Changes to an antibody Fv designed against SepF

The target was the archaeal cell division protein SepF, possibly a single domain of it. All structures and shifts in binding described here came from computation on predicted interfaces, not from measurement.

Target sequence: MDLDLSDYEEVVENEPAEMYIRIAELNNLNDIPDLKKEIYNGNMLLVDISLIKQDKFNLDRAIKELKQVVEDTHGDIAGIGEDQIILAPMGVRINRSKIIGAKK

Starting design: VH: QVQLVQSGAEVKKPGASVKVSCKASGYTFRFYFMHWVRQAPGQGLEWMGWINIKNGLTNYTQMFQGRVTMTRDTSISTAYMEVSRLRSDDTAVYYCARSRMRNYLGTILDVWGKGTTVTVSS VL: QSALTQPPSASGSPGQSVTISCTGTSSDVGYRSYVSWYQQHPGKAPKLMIYEDSKRPSGVPDRFSGSKSGNTASLTVSGLQAEDEADYYCSSDADGIDVVFGGGTKLTVL

A model of the two together, with the target as the first chain:
Amino acid sequence: MDLDLSDYEEVVENEPAEMYIRIAELNNLNDIPDLKKEIYNGNMLLVDISLIKQDKFNLDRAIKELKQVVEDTHGDIAGIGEDQIILAPMGVRINRSKIIGAKK
Amino acid sequence: QVQLVQSGAEVKKPGASVKVSCKASGYTFRFYFMHWVRQAPGQGLEWMGWINIKNGLTNYTQMFQGRVTMTRDTSISTAYMEVSRLRSDDTAVYYCARSRMRNYLGTILDVWGKGTTVTVSS
Amino acid sequence: QSALTQPPSASGSPGQSVTISCTGTSSDVGYRSYVSWYQQHPGKAPKLMIYEDSKRPSGVPDRFSGSKSGNTASLTVSGLQAEDEADYYCSSDADGIDVVFGGGTKLTVL
């Protein structure tokens, strides 16, 4: 099954949503301010870290900064798999219990 | 028509508190930050902080940390700014101004209230 | 204290052009930052004149223009008119979170 999200997207002319889930690729520390702005705006982030993982030093610094913004905003941050992290804004918590597959 | 209507002038003694209101109309209140900016007589504009109307998150300048509280009541489209432990150098005109929640296009204060004069004197 | 530096005053005769500068750091004015300009007449609230370095809101005459080069933003008022006599402030959002204003420039029309 081939699922290409671009085939199902529609042009949204207004901003009716209370919250967006923003998709980002973290390439270097210069990307961090834009990620912070999304959290301050009250949006969630799904961030791909696969490219910055090759630079362990900068990855550790980036994660430390993102943890600080989450602490300052009373949001949440969690890893998903090996290459992704989720950031949640104020008022949103990431439940780490799976609803399927982890009953035991 | 987009408007920000502020509460009237206040005269306070040192050590008191003041709470200024800013009622919004003509737009969707929760999609904006509300900023507060003050201006002492003969002086420039001084940014105090913002409140995210949607979720209530606040950000204050270091100078006002611990003395300012920004709140909002979305049911009546009104933002509030309170300064405690007033000093004579808090005498100023206090403005509310909105900015749209945007991705990374910077802060744009496109609509301002007319200002509330707060005078702090013995 | 403001991190954005503006001249305290500027002047010009009717019909001339005047440019007001706003100088900061690369993080305040340069790369990844946007500058806005506000006009304030005595006793009035500030009014947005320029945003995103060079864009004009609806209702602002095209004789007001903004530009940015390096760490300096500029507001140019051409065809100067008496009603342009006011204080002018630049602003930016350092690091995308805090707002900072310049110290202001009093523009006098001679």

Numbering runs sequentially along each chain, and antibody residues are marked heavy or light. In the starting design, heavy W50 and light I97 rested against target Y40, heavy N52 hydrogen-bonded to its backbone, and heavy L57 lay across target Y40, T73 and M90. Heavy F33 met target N41, and heavy Y104 met target D34. Heavy F31 sat on target P16, while target E18 took a salt bridge from heavy R30 and a backbone hydrogen bond from heavy K54. Light R32 engaged target N30 and formed salt bridges with target D31 and D34. Each mutant was compared with the reference, the best design up to that point.

The first mutant changed F to I at heavy position 31, in CDR-H1, and was predicted to diminish binding. The phenylalanine had lain against target P16, and the mutant could not be placed reliably. Aromatic rings stack well on proline, which a branched isoleucine may have been unable to imitate.

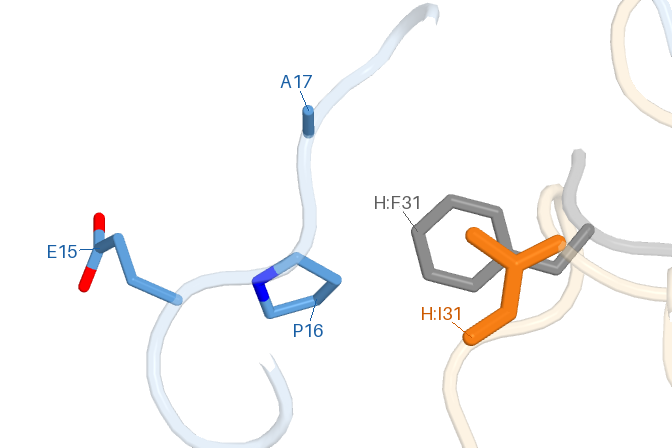
Heavy F to I at position 31 near target E15, P16 and A17, with the old side chain gray, the new one orange and target residues blue. Here and below, any dashes link polar atoms that lie close in one sampled model; the text counts only contacts that most of the models share.

Two heavy changes came together, L to M at position 57 in CDR-H2 and N to I at position 103 in CDR-H3, and the pair was strongly disfavored by the calculation. The leucine had covered target Y40, T73 and M90, whereas the asparagine only grazed target E38 and N41. No dependable docked structure emerged, and neither change could be blamed alone.

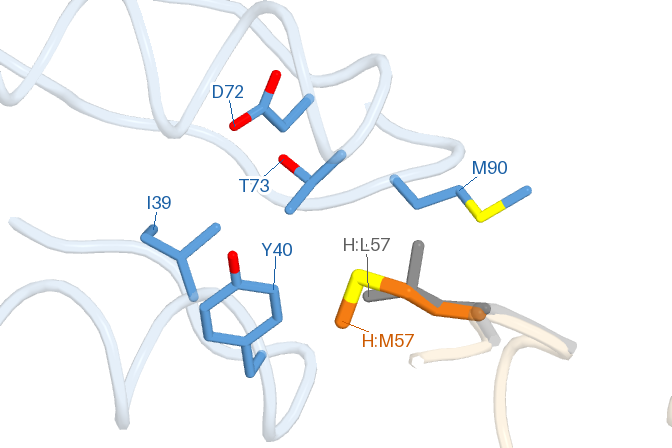
Heavy L to M at position 57, laid onto the earlier pose, with target I39, Y40, D72, T73 and M90.

R to F at heavy position 102, in CDR-H3, came out ahead in the prediction. The arginine had only brushed target N41. The phenylalanine settled against target K37, Y40 and N41, and its backbone hydrogen-bonded to N41. The antibody shifted, bringing heavy F31 against target E18. The ring plausibly suited the lysine's hydrocarbon stem and the neighboring tyrosine. This mutant became the reference.

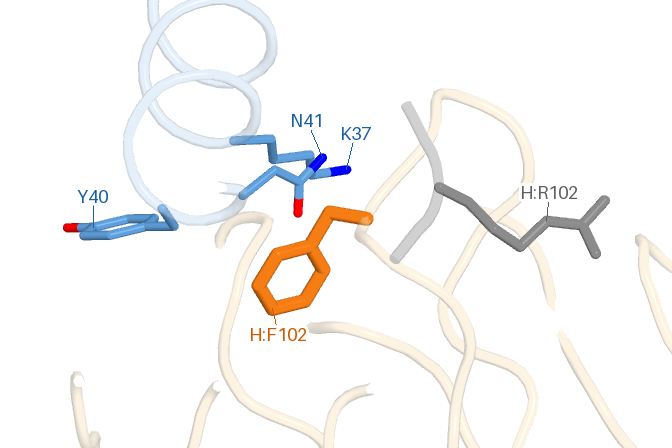
Heavy R to F at position 102, with target K37, Y40 and N41.

Changing L to T at heavy position 57 was predicted to diminish binding. Where leucine had fitted against target Y40, T73 and M90, threonine hardly reached them. It was probably too short and polar for this largely hydrophobic patch.

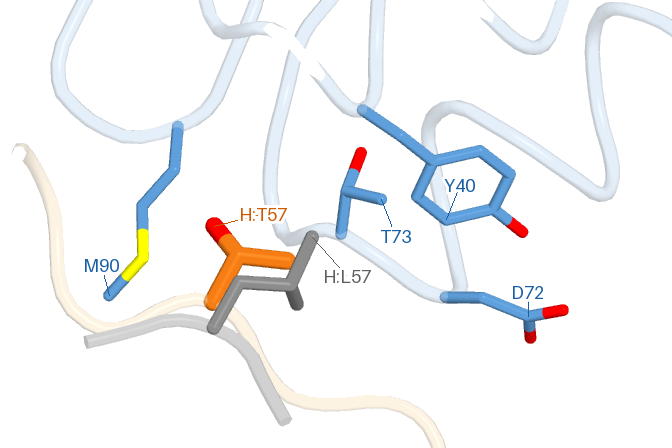
Heavy L to T at position 57, with target Y40, D72, T73 and M90.

The calculation disfavored F to L at heavy position 31. Leucine kept the contact with target P16 but not with E18, and as the antibody moved, heavy Y104 left target D34. Together with the isoleucine result, this suggested that hydrophobicity alone could not replace the ring.

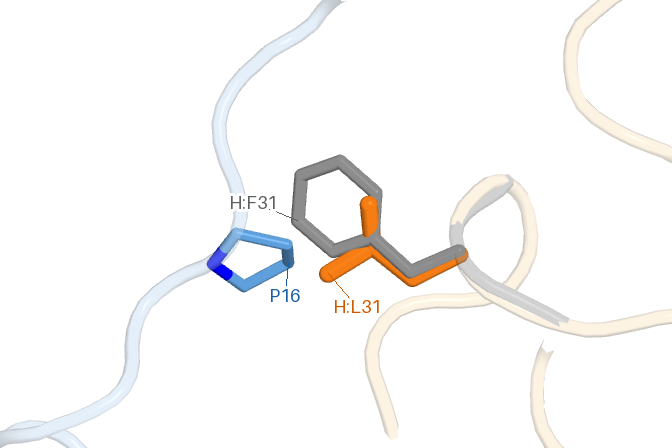
Heavy F to L at position 31 beside target P16, with the old binder laid onto the new pose.

K to E at heavy position 54, in CDR-H2, came out far behind in the prediction. The lysine had donated hydrogen bonds to the backbone of target E18 and N41, and the mutant had no trustworthy placement. Glutamate cannot donate such bonds, and its charge may also have repelled E18.

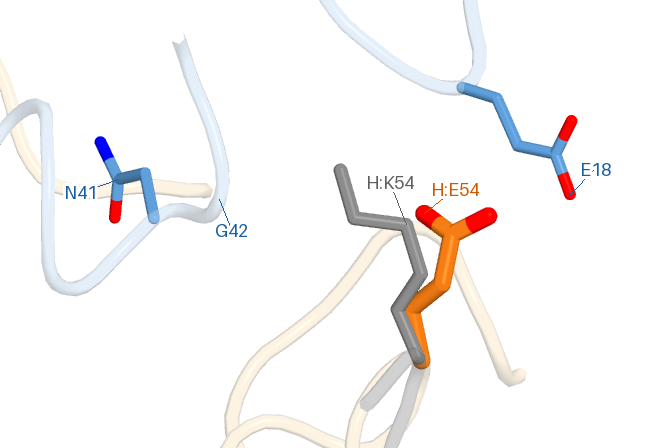
Heavy K to E at position 54, with target E18, N41 and G42.

With F to A at heavy position 102, predicted binding diminished. Alanine made no lasting contact where the ring had met target K37, Y40 and N41. Heavy M101 traded its close fit against target N41 for a backbone hydrogen bond, heavy K54 lost its bond to that residue, and heavy Y104 left target D34. Removing the ring apparently unsettled its neighbors too.

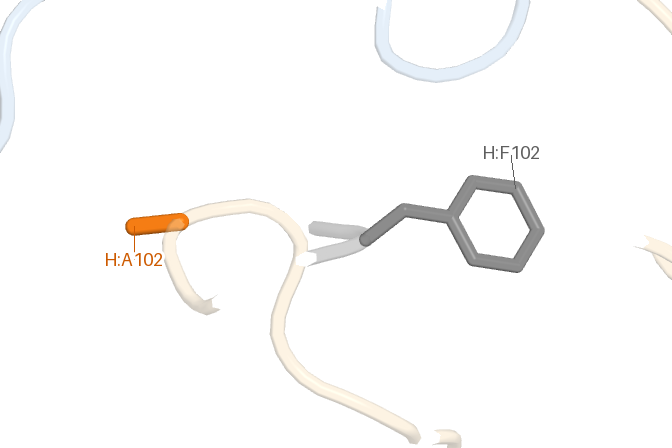
Heavy F to A at position 102, with the old binder laid onto the new pose and no target residue close enough to draw.

K to V at heavy position 54 was strongly disfavored by the calculation. The mutant could not be docked with any certainty. Valine is uncharged, so repulsion could not be the whole story at this position. Like glutamate, it lacks a side-chain donor for the backbone of target E18 and N41, the likelier common cause.

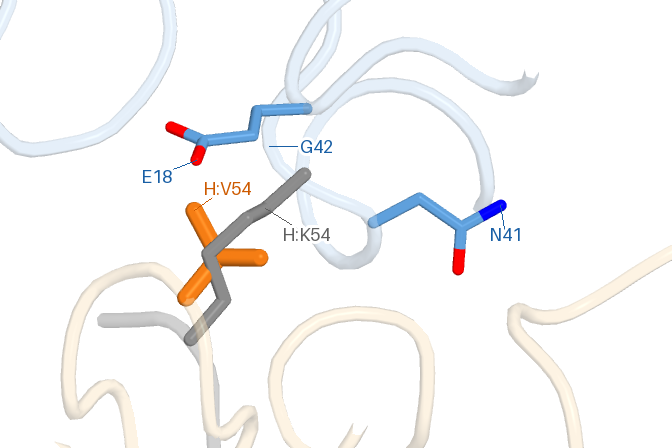
Heavy K to V at position 54, with target E18, N41 and G42.

A double mutant in CDR-L3, D to E at light position 93 and I to V at light position 97, was predicted to boost binding. Glutamate kept the salt bridge to target K37, and valine still touched target Y40. Heavy Y104 gained contact with target K37 and light Y31 with target N30, while heavy F31 left target E18. A longer acid and a smaller hydrophobe may have eased the fit, though their contributions could not be separated. Both were carried into the new reference.

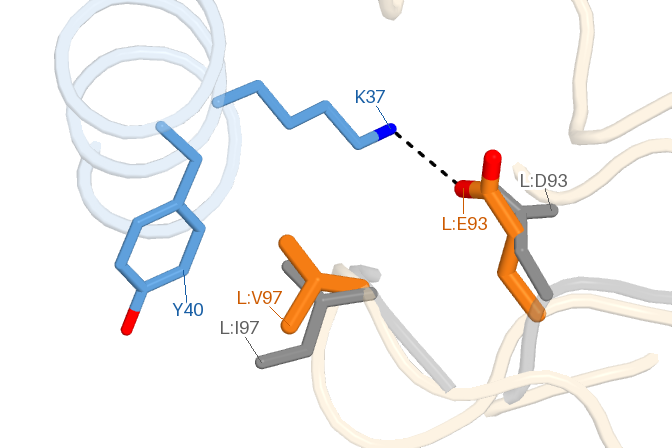
Light D to E at position 93 and I to V at position 97, with target K37 and Y40.

L to H at heavy position 105, in CDR-H3, came out about level in the prediction. Neither residue held a persistent contact with the target, which probably explained the tolerance. The reference kept its leucine.

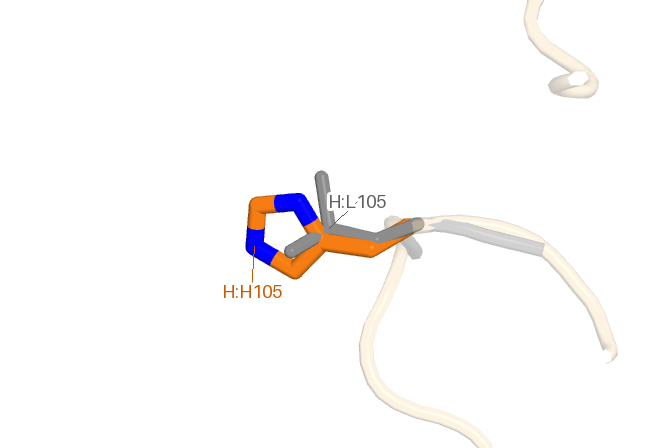
Heavy L to H at position 105, with no target residue close enough to draw.

The calculation was indifferent to N to Y at heavy position 52, in CDR-H2. Asparagine had hydrogen-bonded to the backbone of target Y40. In a shifted arrangement, tyrosine bonded to the backbone of target N41 and leaned against that residue, while heavy K54 lost its own bond there. Gains and losses seemed to cancel, and the change was not kept.

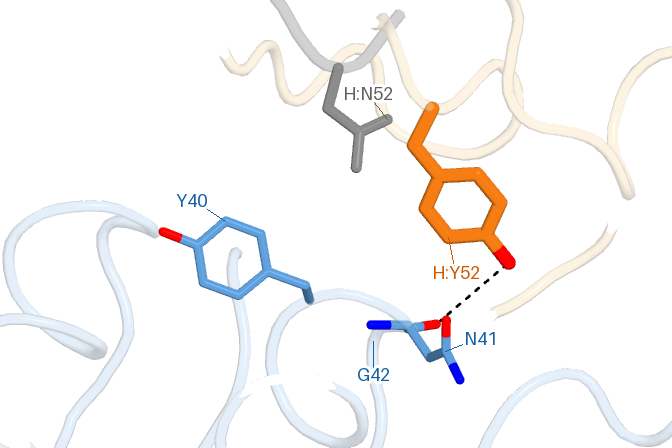
Heavy N to Y at position 52, with target Y40, N41 and G42.

Changing F back to R at heavy position 102 was predicted to diminish binding. Arginine again only skimmed target N41. The antibody resettled, with new contacts from heavy F33 to target N41, heavy N55 to target M90 and light Y34 to target D34. These evidently did not make up for losing the ring's contacts, along with those of heavy M101 on target N41 and heavy Y104 on target D34 and K37.

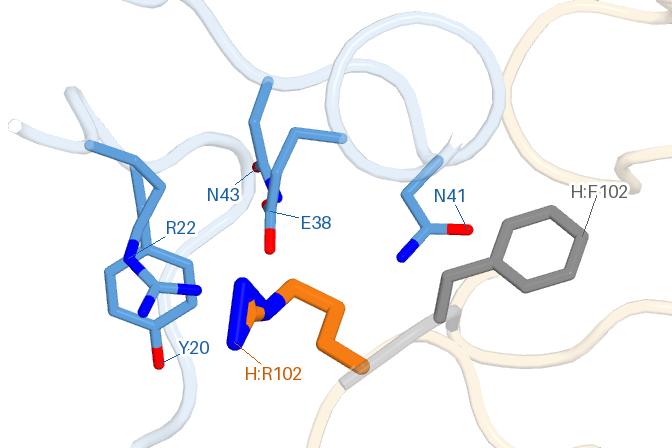
Heavy F to R at position 102, with target Y20, R22, E38, N41 and N43 and the old binder laid onto the new pose.

F to W at heavy position 102 came out behind in the prediction. Tryptophan preserved the contacts with target K37, Y40 and N41, including the hydrogen bond, but heavy Y104 lost touch with K37. The larger ring may have crowded its neighbor, so reaching the same residues was not sufficient.

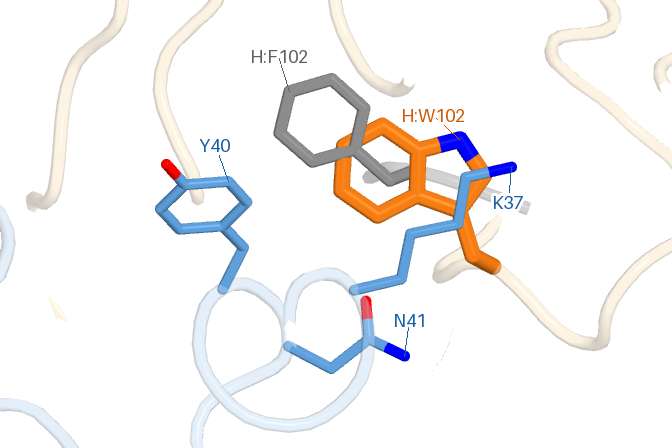
Heavy F to W at position 102, with target K37, Y40 and N41.

K to H at heavy position 54, combined with F to M at heavy position 102, was disfavored by the calculation. Histidine hydrogen-bonded to target E18 but no longer to N41. Methionine kept target K37, Y40 and the backbone bond to N41, without lying against N41. Heavy N103 gained a backbone bond to target K37, while heavy Y104 lost K37 and its bond to target E38. Either change could have been responsible.

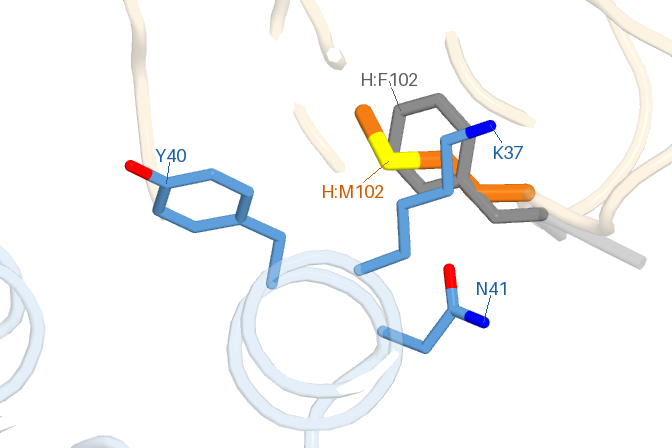
Heavy F to M at position 102, with target K37, Y40 and N41.

For F to Q at heavy position 102, predicted binding was essentially unchanged. The antibody shifted, and glutamine left the ring's site to touch target Y20 and hydrogen-bond to target N43. Heavy F33 gained target N41 and light Y31 bonded to target D34, while heavy K54 and M101 lost N41 and heavy Y104 lost D34. A neutral polar residue apparently found a comparable alternative, but the reference stayed as it was.

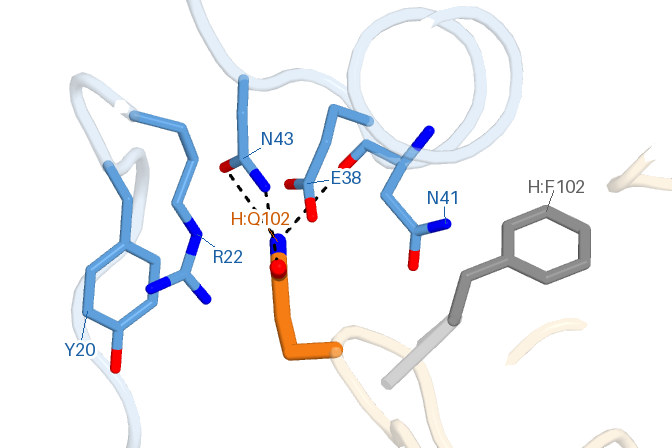
Heavy F to Q at position 102, with target Y20, R22, E38, N41 and N43 and the old binder laid onto the new pose.

The mutant with F to P at heavy position 102 fell behind in the prediction. Proline made only glancing contact with target R22, N41 and N43. Heavy F33 gained target N41, and heavy Y104 moved from target D34 and K37 to R22. Proline probably constrained the loop while offering neither phenylalanine's surface nor glutamine's hydrogen bond.

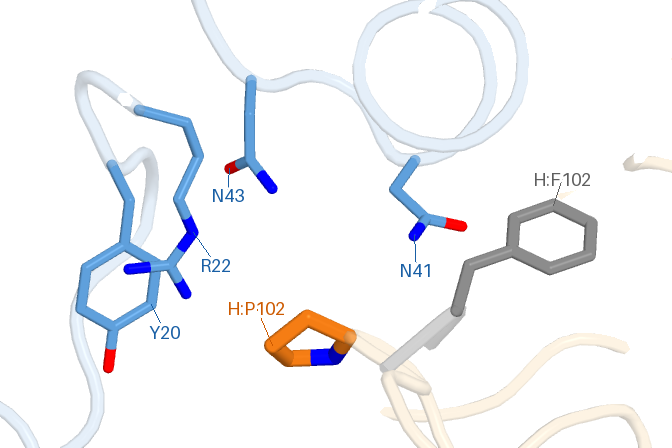
Heavy F to P at position 102, with target Y20, R22, N41 and N43 and the old binder laid onto the new pose.

F to K at heavy position 102, together with V to I at light position 97, was predicted to diminish binding. Lysine lay against target Y20, near the like charge of target R22, while isoleucine touched target K36 and K37 as well as Y40. Heavy F31, F33 and N55 gained contacts, but heavy K54 and M101 lost target N41 and heavy L57 lost target Y40. Repulsion was a plausible cause, though the two changes were not separated.

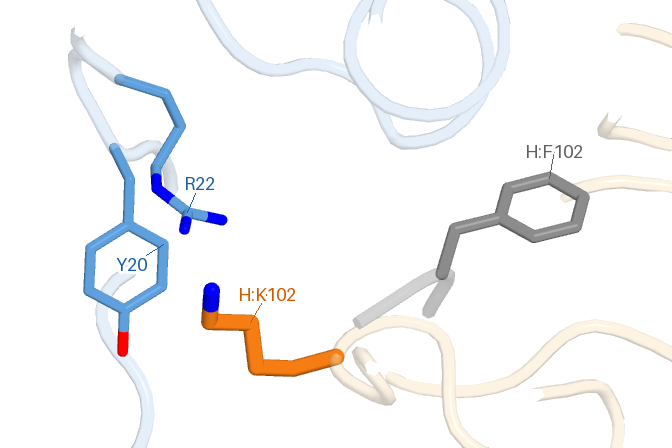
Heavy F to K at position 102, with target Y20 and R22 and the old binder laid onto the new pose.

W to F at heavy position 50, in CDR-H2, was strongly favored by the calculation. Both rings rested against target Y40, and the only other difference was that light Y31 left target N30. The contacts did not explain so large a gain, although a smaller ring may have fitted Y40 more comfortably. This mutant became the reference.

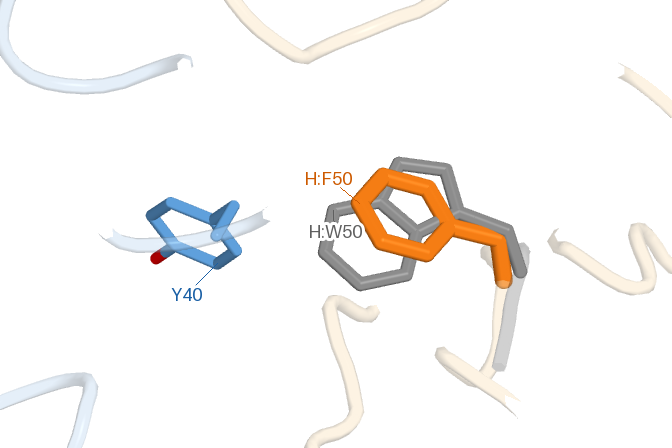
Heavy W to F at position 50, with target Y40.

That mutant was the best design overall, far ahead of the start in predicted binding and with a confidently modelled interface. It carried heavy W to F at position 50 and R to F at position 102, plus light D to E at position 93 and I to V at position 97.

Final design: VH: QVQLVQSGAEVKKPGASVKVSCKASGYTFRFYFMHWVRQAPGQGLEWMGFINIKNGLTNYTQMFQGRVTMTRDTSISTAYMEVSRLRSDDTAVYYCARSRMFNYLGTILDVWGKGTTVTVSS VL: QSALTQPPSASGSPGQSVTISCTGTSSDVGYRSYVSWYQQHPGKAPKLMIYEDSKRPSGVPDRFSGSKSGNTASLTVSGLQAEDEADYYCSSEADGVDVVFGGGTKLTVL

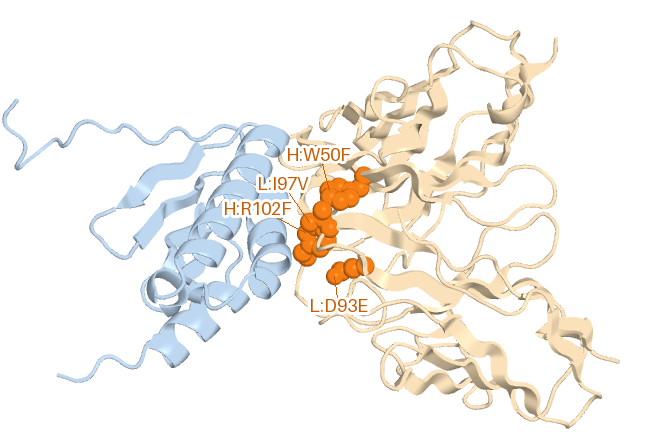
The final complex, with the target pale blue, the binder pale orange and side chains that differ from the start as orange spheres.

The predictions favored a binder that surrounds the helical target residues K37, Y40 and N41 with moderately sized hydrophobic side chains. Around Y40, that meant phenylalanine at heavy positions 50 and 102, leucine at heavy 57 and valine at light 97, the last introduced alongside the light 93 glutamate that paired with target K37. They also favored lysine at heavy 54, donating hydrogen bonds to the backbone of target E18 and N41, and phenylalanine over aliphatic residues at heavy 31. Heavy R30 and light R32 met the acids at target E18, D31 and D34, and heavy Y104 spanned target D34, K37 and E38, though these three positions were never varied.

The calculation argued against tryptophan at heavy 50 or 102, glutamate or valine at heavy 54, and a short polar residue at heavy 57. At heavy 102 it also disfavored alanine, proline and positive charge, and only glutamine matched phenylalanine, through different contacts.